# Mutating a nanobody against a Pelagibacter biotin ligase

Target, biotin--[acetyl-CoA-carboxylase] ligase from unclassified Candidatus Pelagibacter (possibly one domain of it): MDTLNINYDKINSTNLEAKNILLAHNVKKAVVTAEEQTSGKGRYGNKWISKKGNLYMSLVFQVKSYYHVKLLQFKILKLLKSVISNLLSEKTQIKVKYPNDILIQNRKVSGILVESINCYSKLYAIVGIGININNSPNTSKWKTIHLNKLLKIKVEPKEIEKKIRNKIKI

Starting binder, a 118-residue nanobody: QVQLVEYGGGSVQAGGYLRLSCVASGSTSGVRIMGWYRQAPGKERELVASILTGGDANYADSVKGRFTISRDNAKNTVYLQMNSLKPEDTAVYYCAAFKLGGALQQYWGQGTQVTVSS

Predicted structure:
């Protein structure tokens, strides 16, 4: 089935918008992106400051069970690590901080926020992905980094989006 | 502040067809999704078909291949062509409109009865 693709210049959050699209349109697969979020969300209700220049993307998958939601979360984390690792030199240390974060040199470069919802007697996963590309938010809790601080040849958010979607085949 | 008016409901025999339309008026800027829902007696309201401004359409499995949703953005009108109607399609059909890009704003029509007799 075809994947619904919607991009916004500005939105409250891509996860919330993906949920709204699912509830109103009942898609099986969707990708929602935004250049900027006004109410970006992190874990535990924390805000994710979401200025232009980074990747903010939410994926919608129909899944069979809550077990498959966890499998999907694990798969996406490993895939994100692979995509980011391929951009970095072999000497640069990258690791997954389970269950949600990817760190470069112990600084957060990416995070995911996985939510699930029952809708129309089916279970869906909504996977929010944030990747710091051109800026990284100042937070009191976490040291952060962005990719273009480390790369000699800069990457654009759209390039990273394409790499992720190709690997997921979404 | 979006008003929806449905047209085209009625009674038909099984195997027949009907065409519903729904006209949206008022502050329609930001309406990205329009669709049709139905509710049979004693059942919950269910999505029948929905369509985005760009034409992407989605259907409930029970109507796929029989129903076609279409949209005229210039007239703020959504249509539902219902072919090969079955008694199971008997319900009140509601037009819905959704504004995206923020908190979900949803608007509903009054509903129109569709009755399919054997």
């Amino acid at each position: 089935m075809d994947t619904l693709n919607i991009n916004y210049d500005k939105i409250n959050s891509t996860n919330l918008e993906a949920k709204n699209i699912l509830l109103a349109h009942n898609v099986k697969k969707a990708v929602v992106t935004a250049e900027e979020q006004t109410s970006g969300k992190g874990r535990y209700g924390n805000k994710w400051i979401s200025k232009k220049g980074n990747l903010y993307m939410s994926l919608v998958f129909q899944v069979k069970s809550y077990y498959h939601v966890k499998l999907l979360q694990f798969k996406i984390l490993k895939l994100l690590k692979s995509v980011i690792s391929n951009l970095l030199s072999e000497k640069t240390q990258i690791k997954v901080k389970y269950p949600n974060d990817i760190l470069i040199q112990n600084r957060k470069v990416s995070g995911i926020l996985v939510e699930s919802i029952n809708c129309y007697s089916k279970l869906y996963a909504i996977v929010g992905i944030g990747i710091n590309i051109n800026n990284s938010p100042n937070t009191s809790k976490w040291k952060t980094i962005h990719l273009n601080k480390l790369l000699k040849i800069k990457v654009e958010p759209k390039e990273i989006e394409k790499k992720i979607r190709n690997k997921i085949k979404i | 502040q979006v008003q929806l008016v449905e047209y085209g409901g009625g009674s038909v025999q099984a195997g027949g067809y009907l065409r519903l339309s729904c006209v949206a008026s008022g502050s329609t800027s930001g309406v990205r999704i329009m669709g049709w829902y139905r509710q049979a007696p004693g059942k919950e309201r269910e999505l029948v078909a929905s369509i985005l401004t760009g034409g992407d359409a989605n259907y409930a499995d029970s109507v796929k291949g029989r129903f076609t949703i279409s949209r005229d953005n210039a007239k703020n009108t959504v249509y539902l062509q219902m072919n090969s109607l079955k008694p199971e399609d008997t319900a009140v059909y509601y037009c819905a409109a959704f504004k995206l890009g923020g908190a979900l704003q949803q608007y509903w029509g009054q509903g129109t009865q569709v009755t399919v007799s054997s």

The site lay near the target's N-terminus. It comprised a helix bearing E17, N20, I21, L23 and A24, the following loop with H25 and N26, and a nearby strand bearing L4, I6 and Y8. Residues are numbered sequentially along each chain, without an antibody numbering scheme.

Every structure and binding outcome described here was predicted by computer, and none was measured. Each mutant was compared with the parent sequence, meaning the best design up to that point.

## CDR contacts along the helix and its loop

The first mutant combined S50L, D56N and L104I, and the modelled interface deteriorated sharply. In the parent, binder S50 and D56 both hydrogen-bonded to target H25, while binder L104 rested against target N20. The mutant could not be docked with confidence. Leucine cannot replace serine's side-chain hydrogen bond, but any of the three mutations could have been responsible.

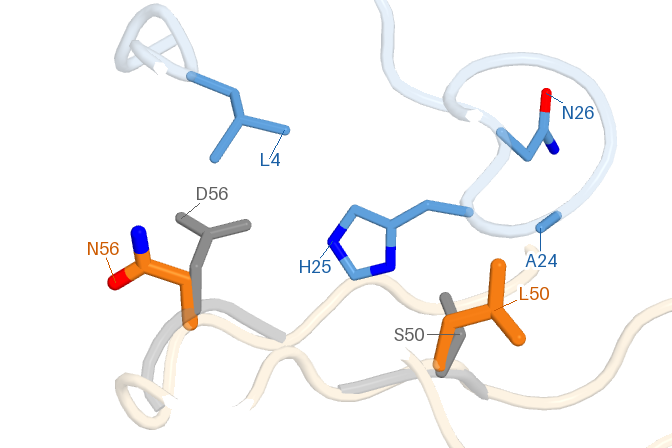
S50L and D56N laid onto the parent's pose near target L4, A24, H25 and N26, with old side chains gray, new ones orange and target residues blue. The close-ups each come from a single predicted structure, whose polar contacts are dashed; the description keeps to bonds found in a majority of the models.

With I33F, N58S and F98Y, the next mutant was inferior by the score. Binder F33 spread beyond isoleucine's contact with target A24 to reach I21 and H25. Binder Y98 still met target A24, and S58 kept the hydrogen bond to the target backbone at N26 but lost that at H25. Other hydrogen bonds shifted, and binder L52 came away from target L4 and H25. The larger ring at 33 may have displaced CDR2, although its effect was not isolated.

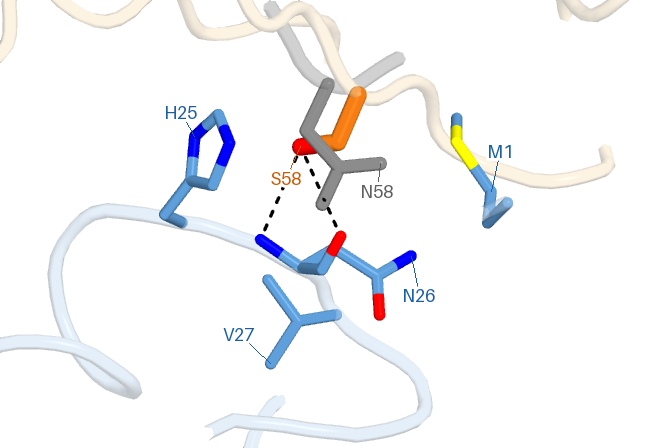
N58S beside target H25, N26 and V27.

L100M alone was expected to reduce affinity. The binder's leucine had lain against target E17 and I21; methionine kept both and added N20, while binder S50 lost its hydrogen bond to the backbone of target H25. Touching more residues was no guarantee of a gain, and the flexible methionine perhaps fitted the helix less snugly than branched leucine.

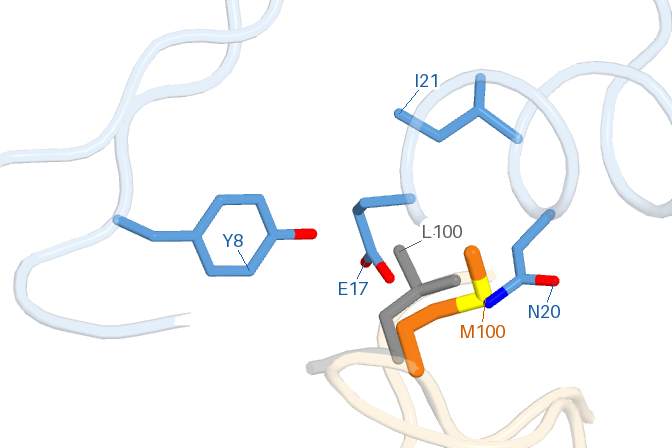
L100M among target Y8, E17, N20 and I21.

G102L made the modelled interface deteriorate severely. Binder G102 had hydrogen-bonded through its backbone to target N20, and with leucine there no reliable pose emerged. Glycine allows close approach and unusual backbone angles, and this part of CDR3 probably needed one or both.

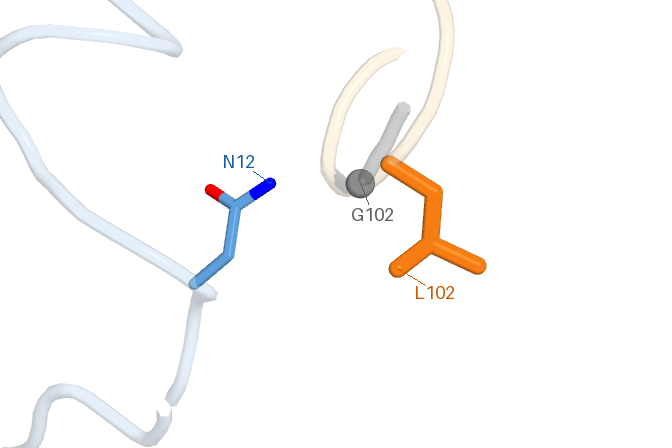
G102L with target N12.

## Around target A24 and H25

The I33R mutant was far inferior by the score. Isoleucine in CDR1 had covered the methyl group of target A24, whereas the arginine mutant had no dependable placement. A long, charged side chain was probably hard to accommodate against so small and nonpolar a patch.

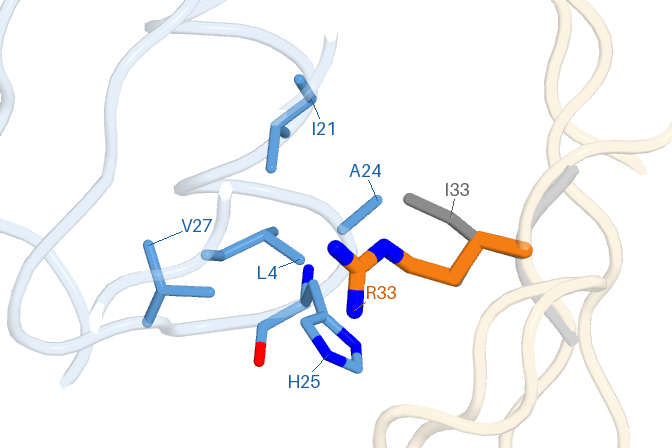
I33R laid onto the parent's pose near target I21, A24 and H25.

Together, S50D, I51L and G101S were expected to reduce affinity greatly. They altered the binder serine bonded to target H25, an isoleucine that only grazed H25, and a glycine whose backbone bonded to target E17. The prediction settled on no convincing complex. Burying a charge at 50 or restricting the backbone at 101 could each have been costly.

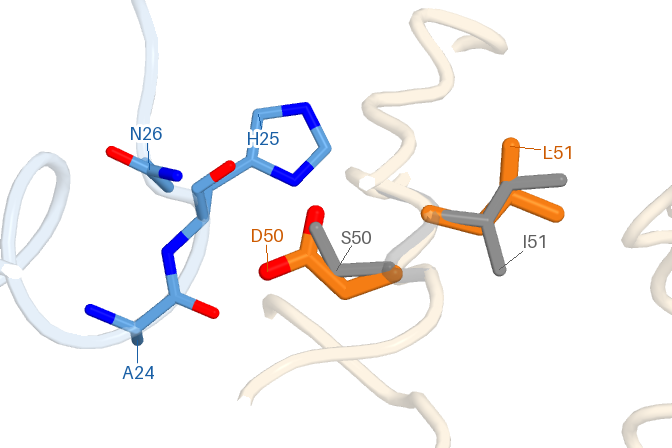
S50D and I51L laid onto the parent's pose near target A24, H25 and N26.

I33V improved the modelled interface and was carried into the parent sequence. Binder V33 kept the contact with target A24 and added H25. In CDR3, L104 gained target L23, while L100 lost target I21. Removing one carbon may have let the nanobody settle closer to the helix, which would also fit the poorer results of mutants carrying phenylalanine or arginine here.

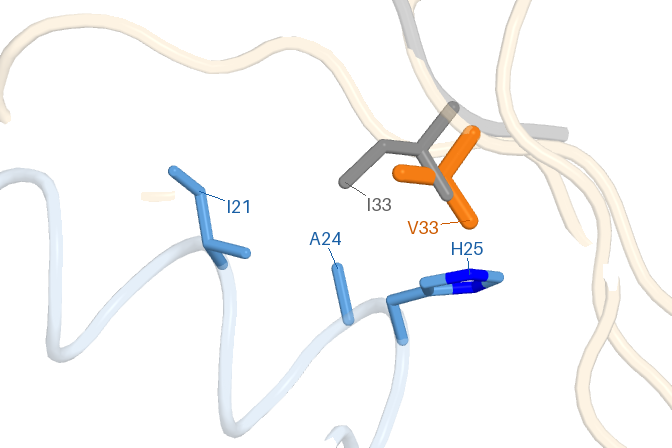
I33V against target I21, A24 and H25.

## CDR2, the N-terminal strand and the helix

A mutant with L52F, A57Q and Q106K was superior by the score and became the parent sequence. Binder F52 retained leucine's contacts with target L4 and H25 and extended to I6. Position 57 still only brushed target H25, and 106 made no lasting contact. Binder L100 regained target I21, while N58 gave up its hydrogen bonds to the target backbone and simply leaned on N26. Fuller coverage of the hydrophobic strand by the ring was the likeliest benefit, though the mutations were not tested separately.

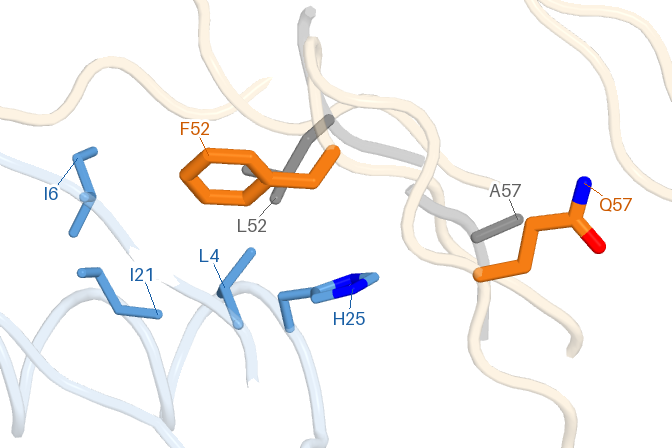
L52F and A57Q near target L4, I6, I21 and H25.

Combining F52Y, L100Y and G101D caused the modelled interface to deteriorate drastically. Binder F52 had covered target L4, I6 and H25, L100 had met N20 and I21, and the G101 backbone had bonded to E17. No trustworthy pose remained. Aspartate at 101 might have been repelled by target E17, but either tyrosine could also have crowded the interface.

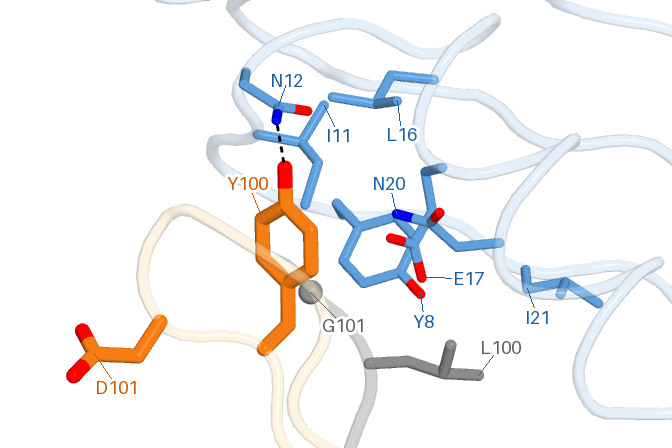
L100Y and G101D near target Y8, N12, E17, N20 and I21.

For F52L, D56A and G101R, the expectation was a large reduction in affinity. The binder lost the ring over target L4 and I6, the aspartate side chain bonded to H25, and the glycine next to E17, and its position became uncertain. Leucine at 52 had been tolerated earlier, which pointed toward the other mutations. Offering a positive charge to target E17 did not rescue this combination.

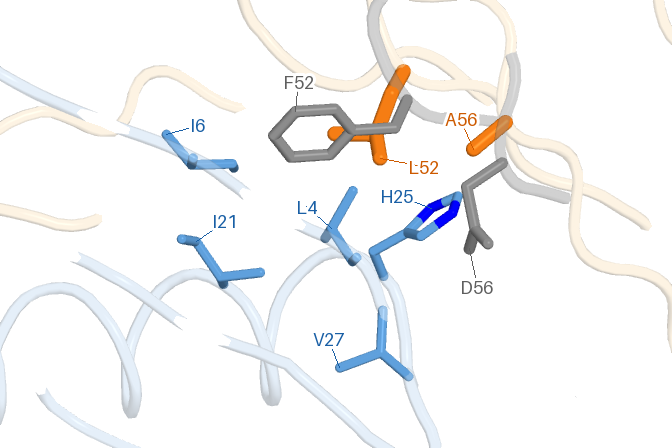
F52L and D56A near target L4, I6, I21 and H25.

S50R left the modelled interface about level, and the parent sequence kept its serine. Arginine exchanged the hydrogen bond to target H25 for bonds to Y120 and the A24 backbone, while lying against H25. Binder D56 and N58 gained contacts with the target's loop, but L104 lost target L23. These changes apparently cancelled, and they showed that position 50 could hold a long polar side chain.

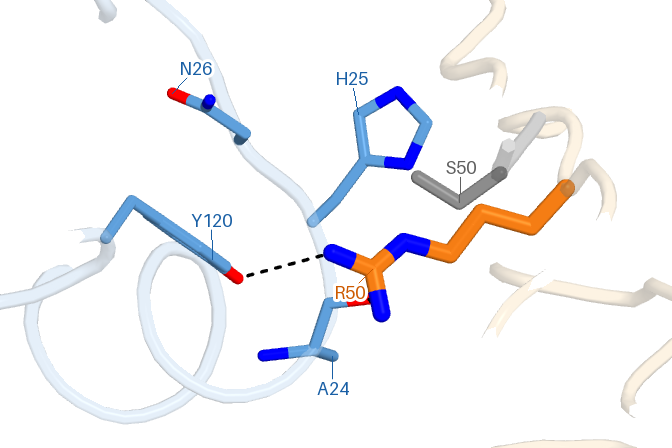
S50R among target A24, H25, N26 and Y120.

The mutant carrying T53D, D56F and Q57P was expected to enhance affinity, and all three mutations entered the parent sequence. Binder F56 gave up aspartate's side-chain hydrogen bond to target H25, kept the one made by its own backbone, and packed against target D2, T3 and L4. Binder D53 had no persistent contact, and P57 scarcely reached target H25. The added packing plausibly outweighed the lost bond, although proline might also have helped by stiffening CDR2.

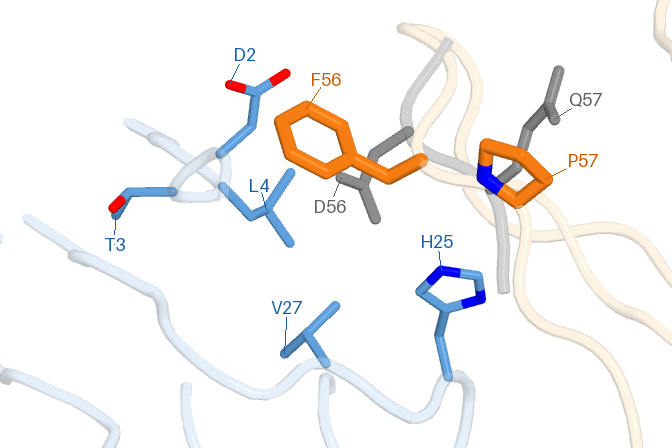
D56F and Q57P near target D2, T3, L4 and H25.

By the score, G54N was neither superior nor inferior, and it was not kept. The binder's glycine had made no regular contact, and asparagine only skimmed target L4, N5 and I6. Binder F56 gained target V27, and N58 recovered a hydrogen bond to the backbone of target N26. Why these additions brought no benefit was unclear from the contacts.

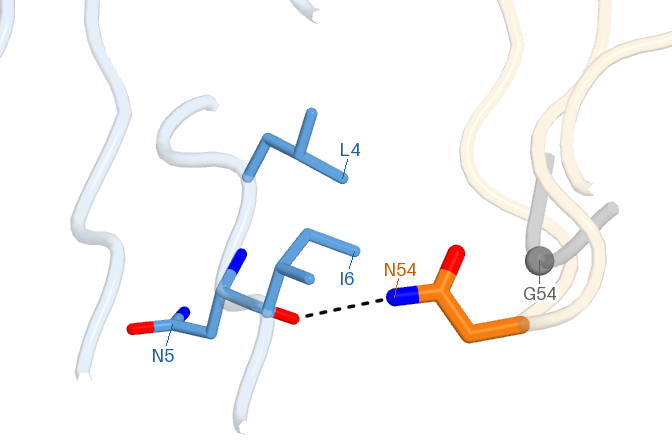
G54N beside target L4, N5 and I6.

## CDR2 and CDR3 from target E17 to N26

After S50G, I51L and G102S, the modelled interface deteriorated steeply. Binder S50 had bonded to target H25, I51 had lain at the fringe of that histidine, and the G102 backbone had bonded to target N20. The mutant yielded no credible binding mode. This agreed with a need for glycine at 102, but losing the hydroxyl at 50 was another possible cause.

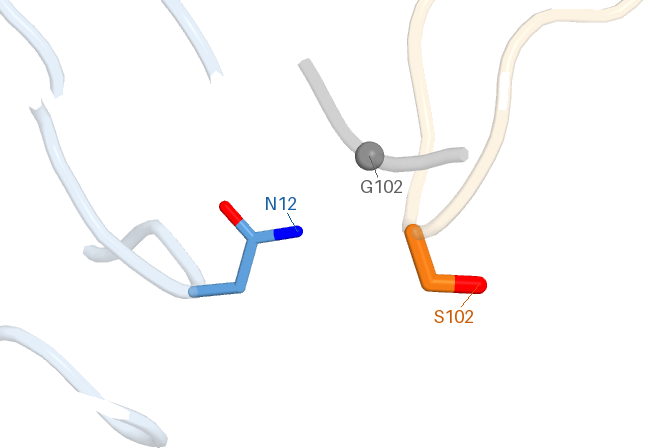
G102S laid onto the parent's pose near target N12.

The combination of F52Y, N58H and L100T proved inferior by the score. Binder Y52 held target L4 and I6 but lost phenylalanine's contacts with I21 and H25. Binder H58 packed against target N26, which asparagine had only grazed. Binder T100 gained a hydrogen bond to target E17 and kept N20, but also let go of I21. Uncovering that hydrophobic residue may have cost more than the new bond repaid.

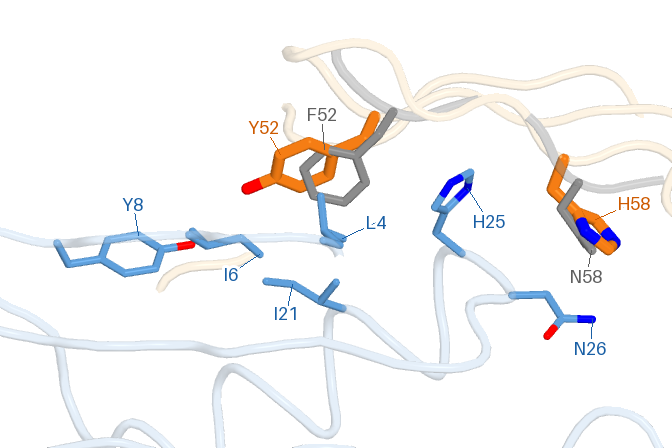
F52Y and N58H near target L4, I6, I21, H25 and N26.

## The whole interface

The best design differed from the start by I33V, L52F, T53D, D56F, A57P and Q106K. It was far superior by the score, and its interface was predicted with confidence.

Its sequence: QVQLVEYGGGSVQAGGYLRLSCVASGSTSGVRVMGWYRQAPGKERELVASIFDGGFPNYADSVKGRFTISRDNAKNTVYLQMNSLKPEDTAVYYCAAFKLGGALQKYWGQGTQVTVSS

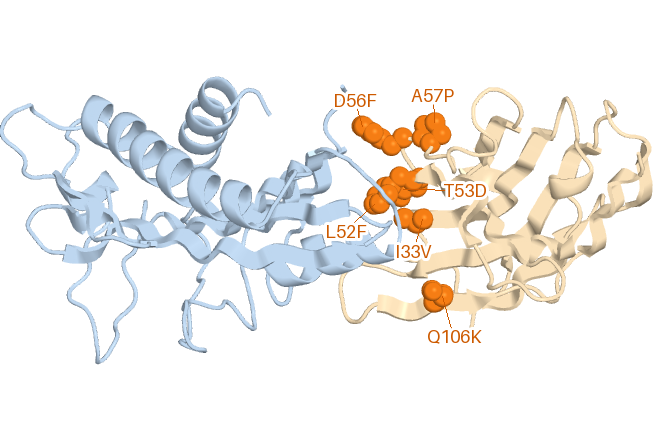
The final complex, with the target pale blue, the binder pale orange and side chains that differ from the start as orange spheres.

The predictions favored nonpolar coverage of the target's strand and helix. Phenylalanine at binder position 52 spanned target L4, I6, I21 and H25, and another at 56 covered D2, T3 and L4, although both arrived alongside other mutations. A small, branched valine at 33 suited target A24 and H25. Leucine was favored at 100, against target N20 and I21. Binder R32, F98 and L104 completed the packing on target I6, A24 and N20 with L23, respectively.

The favored polar contacts were a hydrogen-bonding side chain at binder position 50, either serine or arginine, and backbone bonds from binder 56 to target H25, 101 to E17 and 102 to N20. Glycine was the safest choice at both 101 and 102: every mutant that replaced either fared much worse, though only G102L was tested alone. The predictions also argued against arginine at 33 and methionine at 100 and, less directly, against phenylalanine at 33, tyrosine at 52 and trading the packing on target I21 for a hydrogen bond.